# Fitting a minibinder to a DUF538 family protein

How does a helical binder grip a surface where greasy side chains, charges and exposed backbone lie side by side? It must cover the nonpolar groups while giving partners to the polar groups it shields from water. Our target, a DUF538 family protein from Pentapetalae, poses this problem across a patch of strands and loops.

Target sequence: MASLNILALYLLSLLLLSRTHLSLPLTTTDIHELLPQYGLPRGLLPDNVESYTLSPSDGTFEVKLKNPCYVHFDEVVYYGKEIKGRLSYGSVHDVSGIQAKKLFVWLSVTGIEVSKVDSGMIKFFVGSISEELPAKQFEVVPACKRKVGGLRAELESI

Starting minibinder, 63 residues: DEDAAFLLSMGGKYAPFLTEEDERENEEYYERYRASGGSDEEQRRFYERLFRRAKRRKRRALQ

The two are predicted to dock like this:
């Protein structure tokens, strides 16, 4: 009786550890090296990542940055301190924490997909619309910038 | 989702007539929006107000 219960607890513990172990941030892989393993360019995230988690069972992820970040691609992109979504091979769904400024308007990035027709293109979903952009502009991990044009911000960085 | 397309259309027409003060107001609004999770309708009204001002400036510039 007691030995059977103990064995069941050990087996349950091993099963629980296996599941929780897979959901823990046990990977030491830099996320910028993880992205290419999913067919995504490494430059989709800036250079100030603090930590991340990834659930291998459903691809749910959370990325924490050291600070909020602006990146100047063809458009200005804002990265919040927490970025969430669902990672799959060649795609990211249900994205939150990223906005792009287009024609003065800040719009939320909701998804990213590698083009199935043209592997050199990436489709970005911004609000209700989408655009295909050359993947090449995202090959390099961009430098994180604080808000543009602030003299006080420049003095604080010294 | 219709809101994103509408706002981009307004931006295409009127963004050149926005000022640095409008830019500061846009950034201040969006920092609060990010923090509070504001509604799409509030966002639309905010941008409609900004672009209405830009539209008036465009009209004056064409006189």
């Amino acid at each position: 009786m007691a030995s059977l219960n103990i064995l069941a607890l050990y087996l349950l513990s091993l099963l629980l550890l296996s599941r929780t172990h897979l959901s823990l941030p046990l990977t030491t892989t830099d996320i910028h090296e993880l992205l290419p393993q999913y067919g995504l360019p490494r430059g989709l995230l800036p250079d100030n990542v603090e930590s991340y988690t990834l659930s291998p069972s459903d691809g749910t992820f959370e990325v924490k940055l050291k600070n909020p970040c602006y990146v100047h691609f063809d458009e200005v992109v804002y990265y919040g301190k927490e970025i969430k979504g669902r990672l799959s091979y060649g795609s990211v769904h249900d994205v939150s924490g990223i906005q792009a400024k287009k024609l003065f308007v800040w719009l939320s990035v909701t998804g990213i997909e590698v083009s199935k027709v043209d592997s050199g293109m990436i489709k970005f979903f911004v609000g209700s619309i989408s655009e295909e952009l050359p993947a090449k502009q995202f090959e390099v991990v961009p430098a994180c910038k604080r808000k543009v044009g602030g003299l006080r911000a420049e003095l604080e960085s010294i | 989702d219709e809101d994103a397309a509408f706002l981009l259309s307004m931006g295409g027409k009127y963004a050149p007539f926005l000022t640095e003060e409008d830019e500061r107001e846009n950034e201040e609004y969006y920092e609060r929006y990010r923090a509070s999770g504001g509604s799409d309708e509030e966002q639309r009204r905010f941008y409609e107000r900004l672009f209405r001002r830009a539209k008036r400036r465009k009209r004056r510039a064409l006189q």

The binder's three helices gather around the target's Phe104, Val105 and Trp106. Every structure and binding outcome here comes from computation, and none from measurement. Each candidate is compared with the baseline, the best design so far, and its substitutions carry forward only if it improves on that design.

## 1. Ala15Lys + Glu23Arg + Glu27Phe + Gln43Leu

Does binding rise after these four substitutions?

Prediction: No, it falls sharply.

In the baseline, both binder glutamates form salt bridges with target Lys101, and binder Gln43 hydrogen-bonds to the target backbone. The candidate has no reliable pose. Arginine may repel the lysine, but no substitution is isolated here.

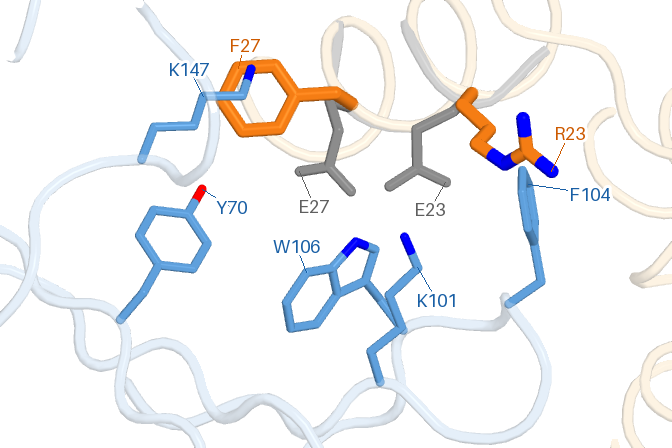
Glu27Phe and Glu23Arg are overlaid on the earlier pose, old side chains gray and new ones orange, with target residues including Lys101 and Trp106 in blue. Each close-up shows one of several predicted models, with close polar atoms joined by dashes; the text follows the consensus of the predictions, so the two can differ.

## 2. Ala5Ile + Leu8Gln + Leu18Ile + Gln43Ile

Is this combination a worse binder than the baseline?

Prediction: Yes, far worse.

Leu8, on the binder's first helix, normally rests against target Lys102, Leu107 and Ile129. Polar glutamine plausibly suits that largely greasy patch poorly, though any of the substitutions could explain why no convincing complex emerges.

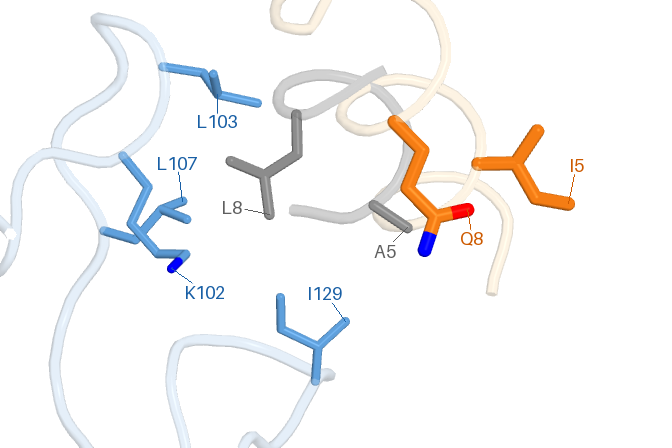
Leu8Gln and Ala5Ile are overlaid on the earlier pose near target Lys102, Leu107 and Ile129.

## 3. Tyr30Arg

Can you tell whether Tyr30Arg affects binding?

Prediction: It seems to, and binding improves.

On the binder's second helix, tyrosine lies against target Gln99 and Trp106. Arginine keeps the tryptophan contact, leans on target Tyr78, and hydrogen-bonds to both Tyr70 and Tyr78. Its long stem and hydrogen-donating tip appear to suit these rings and hydroxyls. Binder Glu27 also trades its salt bridge with target Lys101 for a hydrogen bond to Tyr70, while binder Arg34 gains one to Tyr78. Tyr30Arg joins the baseline.

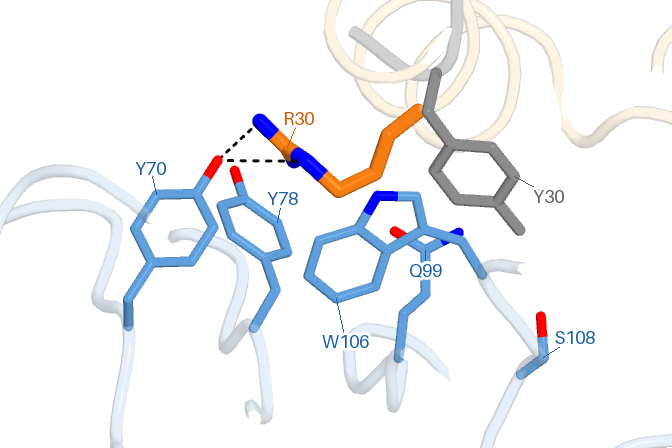
Tyr30Arg is shown with target Tyr70, Tyr78, Gln99 and Trp106.

## 4. Glu27Ser

If we swap in Glu27Ser, does the binder hold on any differently?

Prediction: Yes, it loses much of its hold.

The second-helix glutamate hydrogen-bonds to target Tyr70 and touches Val148, whereas the shorter serine only grazes Tyr70. Binder Arg30 and Arg34 also lose their hydrogen bonds to target Tyr78, suggesting that glutamate organizes a polar network.

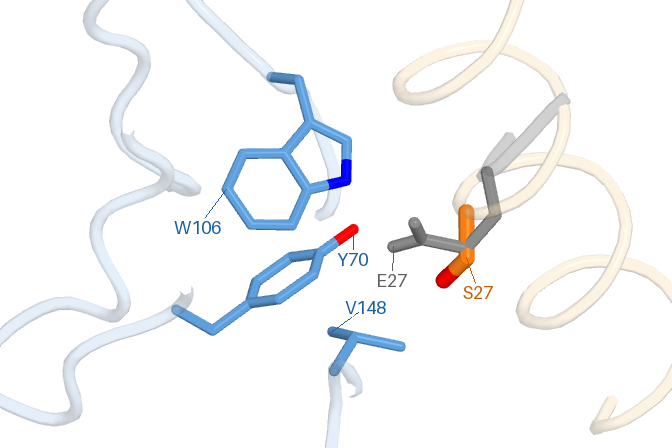
Glu27Ser is shown with target Tyr70, Trp106 and Val148.

## 5. Asp3Tyr + Gly11Ile + Asp22Val + Phe51Leu

If we make these substitutions, do we lose affinity?

Prediction: Yes, affinity falls steeply.

Binder Phe51, on the third helix, covers target Val105, and binder Gly11 skims target Leu103. Shrinking the first could leave a gap and enlarging the second could cause crowding, but without a dependable pose these remain guesses.

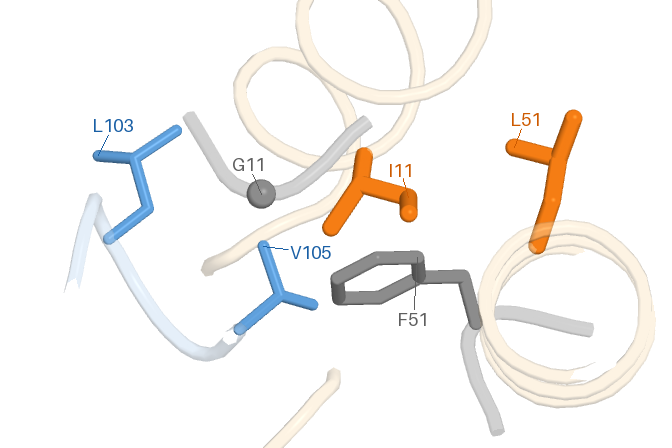
Phe51Leu and Gly11Ile appear with target Leu103 and Val105.

## 6. Asp1Gln + Leu7Ser + Arg30Met + Tyr33Leu

Does this set improve complementarity at the interface?

Prediction: No, binding worsens greatly.

Methionine cannot reproduce binder Arg30's hydrogen bonds to the target tyrosines, and serine offers target Val105 less nonpolar surface than leucine does. Either loss may help explain why the binder finds no clear placement.

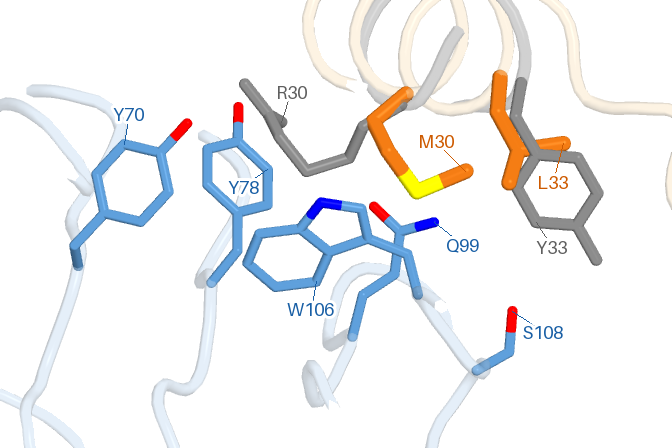
Arg30Met and Tyr33Leu are overlaid on the earlier pose near target Tyr70, Tyr78 and Trp106.

## 7. Ala5Trp

Does binding rise after Ala5Trp?

Prediction: No, it drops a long way.

This first-helix alanine only brushes target Ser128 and Ile129. With tryptophan, the pose becomes uncertain, a result those faint contacts do not explain.

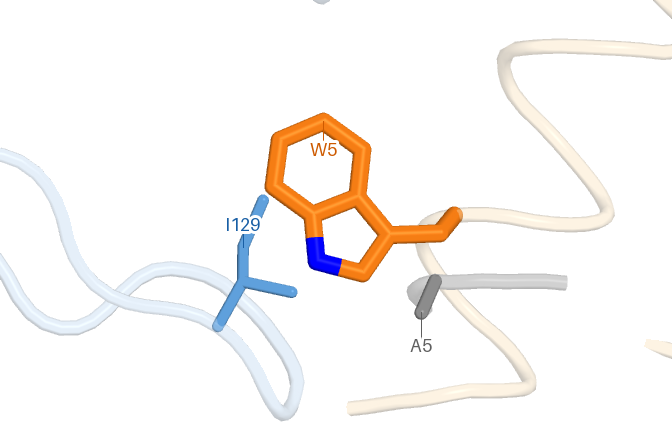
Ala5Trp appears with target Ile129.

## 8. Leu7Phe + Glu23Ser + Arg30Leu + Tyr47Phe

Is the binder worse than the baseline after these substitutions?

Prediction: Yes, much worse.

The candidate removes the groups that pair with target Lys101, the target tyrosines and the backbone of Trp106. No trustworthy pose remains, plausibly because these polar losses add up.

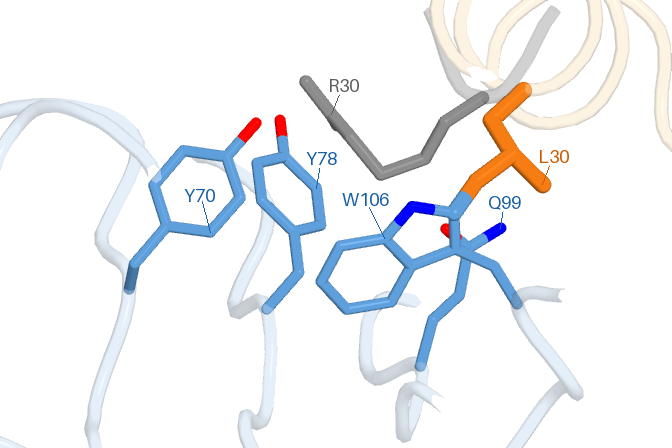
Arg30Leu appears with target Tyr70, Tyr78, Gln99 and Trp106.

## 9. Tyr47Met

Would you say Tyr47Met affects binding?

Prediction: It seems to, and binding weakens severely.

From the binder's third helix, Tyr47 presses against target Val105 and hydrogen-bonds to the backbone of Trp106. Methionine yields no settled complex, perhaps because it lacks both ring and hydroxyl.

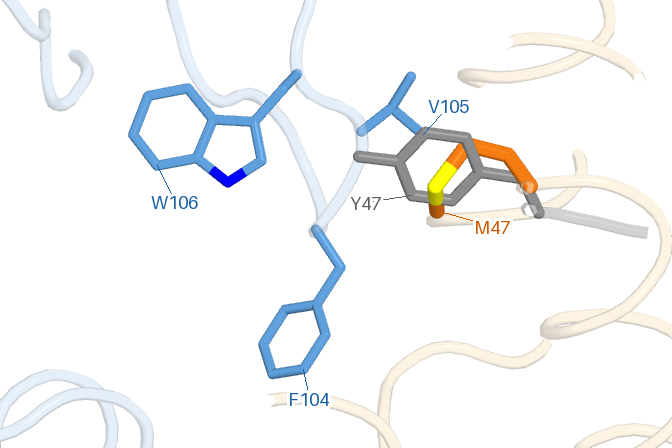
Tyr47Met is shown with target Phe104, Val105 and Trp106.

## 10. Asn26Phe

With Asn26Phe swapped in, does the binder's hold change?

Prediction: Yes, it loosens greatly.

Binder Asn26, on the second helix, nestles against target Phe104 and hydrogen-bonds to its backbone. A phenylalanine side chain cannot make that bond, which may be why the candidate has no convincing pose.

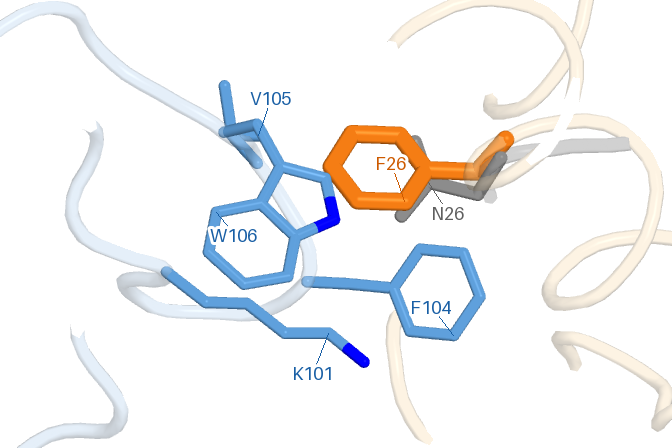
Asn26Phe is overlaid on the earlier pose near target Lys101, Phe104 and Trp106.

## 11. Tyr47Leu

If we make Tyr47Leu, do we lose affinity?

Prediction: Yes, a great deal.

Like methionine, leucine leaves the binder's placement unresolved. Greasiness alone seems insufficient where tyrosine reaches both target Val105 and the neighboring backbone.

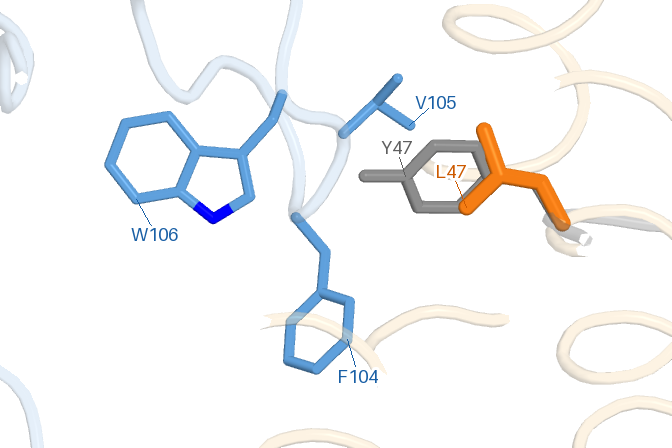
Tyr47Leu is overlaid on the earlier pose near target Phe104, Val105 and Trp106.

## 12. Asn26Tyr

Does Asn26Tyr improve the fit to the target?

Prediction: No, binding is far worse.

Tyrosine can hydrogen-bond, yet it too gives no reliable complex. Its hydroxyl probably sits too far out to replace the compact amide at the backbone of target Phe104.

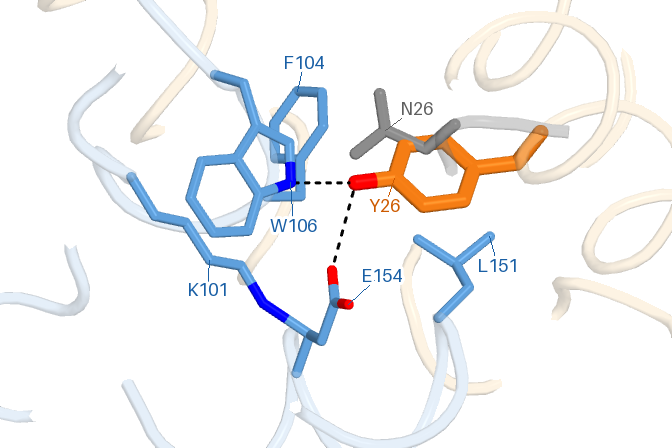
Asn26Tyr appears with target Lys101, Phe104 and Trp106.

## 13. Leu18Met

Does binding rise after Leu18Met?

Prediction: Yes, it rises.

Both side chains contact target Phe104 from the loop between the binder's first two helices, but unbranched methionine may mold to the ring better. Binder Asp22 now meets that residue too, and binder Arg30 reaches target Gln99, although binder Leu8 leaves target Leu103. Leu18Met joins the baseline.

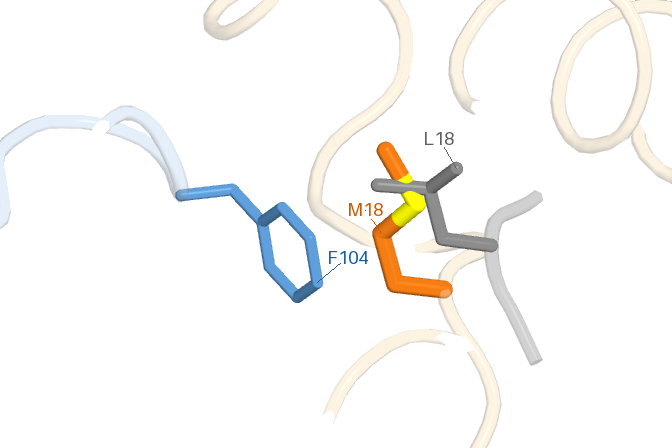
Leu18Met is shown with target Phe104.

## 14. Asp1Thr + Ala5Trp + Asp22Val + Arg30Met

Does this candidate hold the target any differently?

Prediction: Yes, much more weakly.

The pose shifts. Binder Trp5 gains contact with target Ile129, but the binder's first residue loses its hydrogen bond to target Ser128, and binder Val22 lacks aspartate's contact with target Phe104. Binder Met30 retains target Trp106 without bonding to the tyrosines, while binder Glu27 returns from target Tyr70 to Lys101. The new contacts apparently cannot repay the losses.

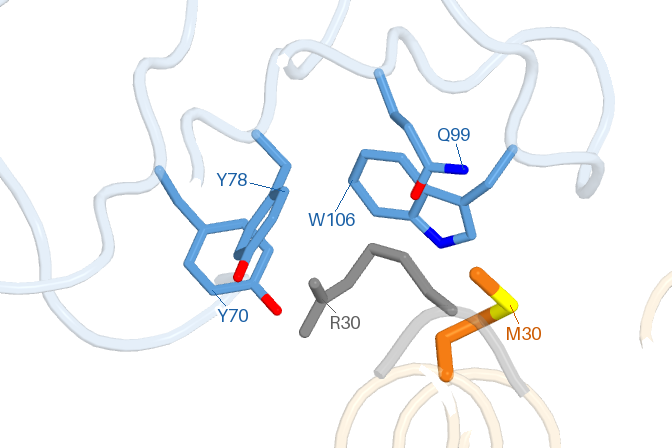
Arg30Met appears with target Tyr70, Tyr78, Gln99 and Trp106.

## 15. Tyr33Leu

If we make Tyr33Leu, do we lose affinity?

Prediction: No, it stays about the same.

This second-helix tyrosine has no steady partner, and leucine only brushes target Gln99, Trp106 and Ser108. Gains and losses elsewhere seem to cancel, and the baseline keeps tyrosine.

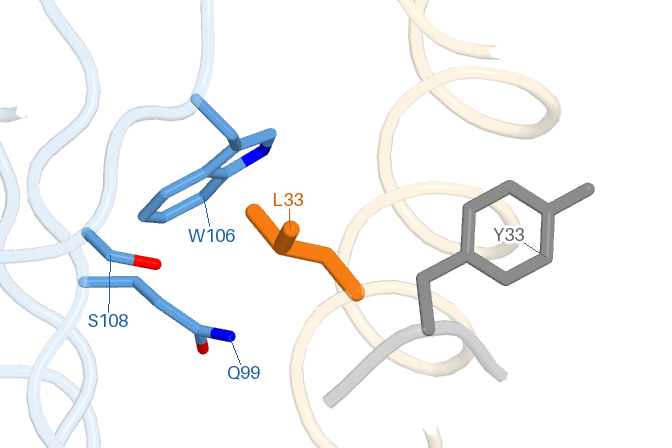
Tyr33Leu is shown with target Gln99, Trp106 and Ser108.

## 16. Ala4Leu + Tyr33Leu + Glu42Asp + Gln43Arg

Does this combination improve complementarity?

Prediction: Yes, binding improves.

On the binder's first helix, Leu4 settles against target Leu107 and Ile129, which alanine scarcely reaches. Binder Leu33 now fits against target Gln99, Trp106 and Leu107. On the third helix, position 42 still has no steady partner, while Arg43 gives up glutamine's hydrogen bond to the target backbone.

Added nonpolar contact may outweigh that loss and others near the binder's N-terminus. Still, Tyr33Leu alone is neutral and the rest are not isolated, so credit belongs to the group. All four join the baseline.

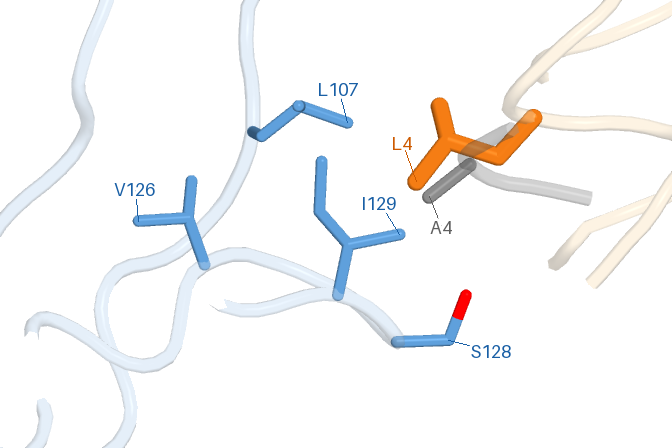
Ala4Leu appears with target Leu107, Val126, Ser128 and Ile129.

## 17. Asn26Ser

Does Asn26Ser cost us affinity?

Prediction: Yes, affinity falls sharply.

Serine still touches target Phe104 but loses asparagine's hydrogen bond to its backbone. Since small and large replacements both fare badly, a precisely placed bond is the likeliest requirement.

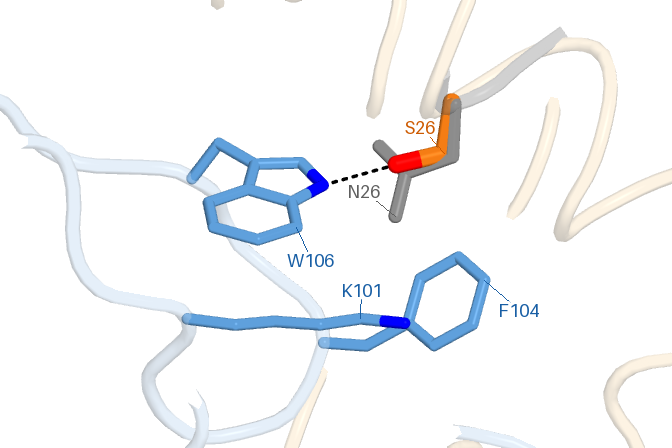
Asn26Ser is shown with target Lys101, Phe104 and Trp106.

## 18. Thr19Phe

Does Thr19Phe make the surfaces match better?

Prediction: No, binding worsens greatly.

This binder loop threonine has no steady target contact, yet phenylalanine leaves no dependable pose. The contacts offer no explanation.

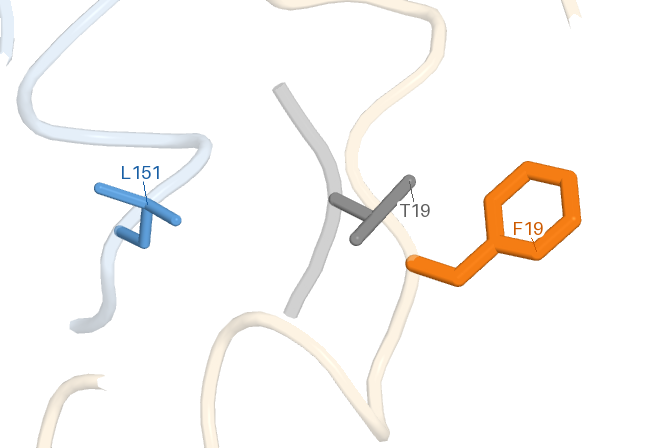
Thr19Phe appears with target Leu151.

## What this target wants

The best design is candidate 16, carrying Ala4Leu + Leu18Met + Tyr30Arg + Tyr33Leu + Glu42Asp + Gln43Arg. It is predicted to bind far better than the start, with a confidently modelled interface.

Final sequence: DEDLAFLLSMGGKYAPFMTEEDERENEEYRERLRASGGSDEDRRRFYERLFRRAKRRKRRALQ

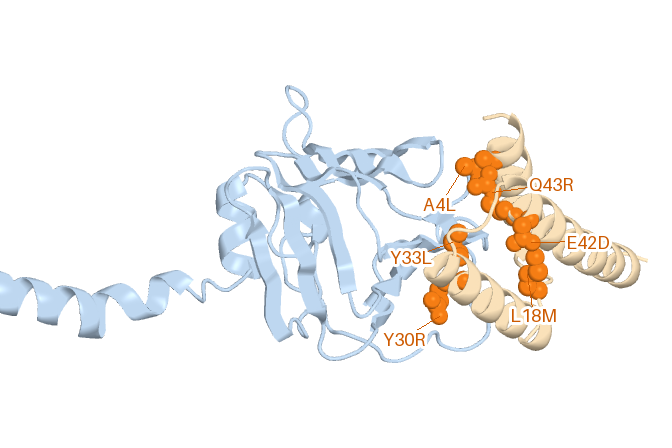
The final complex shows the target in pale blue and the binder in pale orange, with side chains that differ from the start as orange spheres.

The predictions favor binder side chains that hydrogen-bond to the target backbone: Asn26 to target Phe104, and Tyr47 to target Trp106. Facing target Tyr70 and Tyr78, they favor the long, charged pair of binder Glu27 and Arg30.

Around these anchors, they favor fitted nonpolar contact, notably binder Met18 against target Phe104. Binder Leu4 and Leu33 beside target Leu107, binder Leu8 and Phe51 on target Val105, and binder Glu23 opposite target Lys101 also look useful, though that evidence comes from combined substitutions.

The predictions argue against shortening the binder's polar side chains at 26 and 27, replacing its Tyr47 with an aliphatic residue, or placing bulky aromatics at its positions 5, 19 and 26.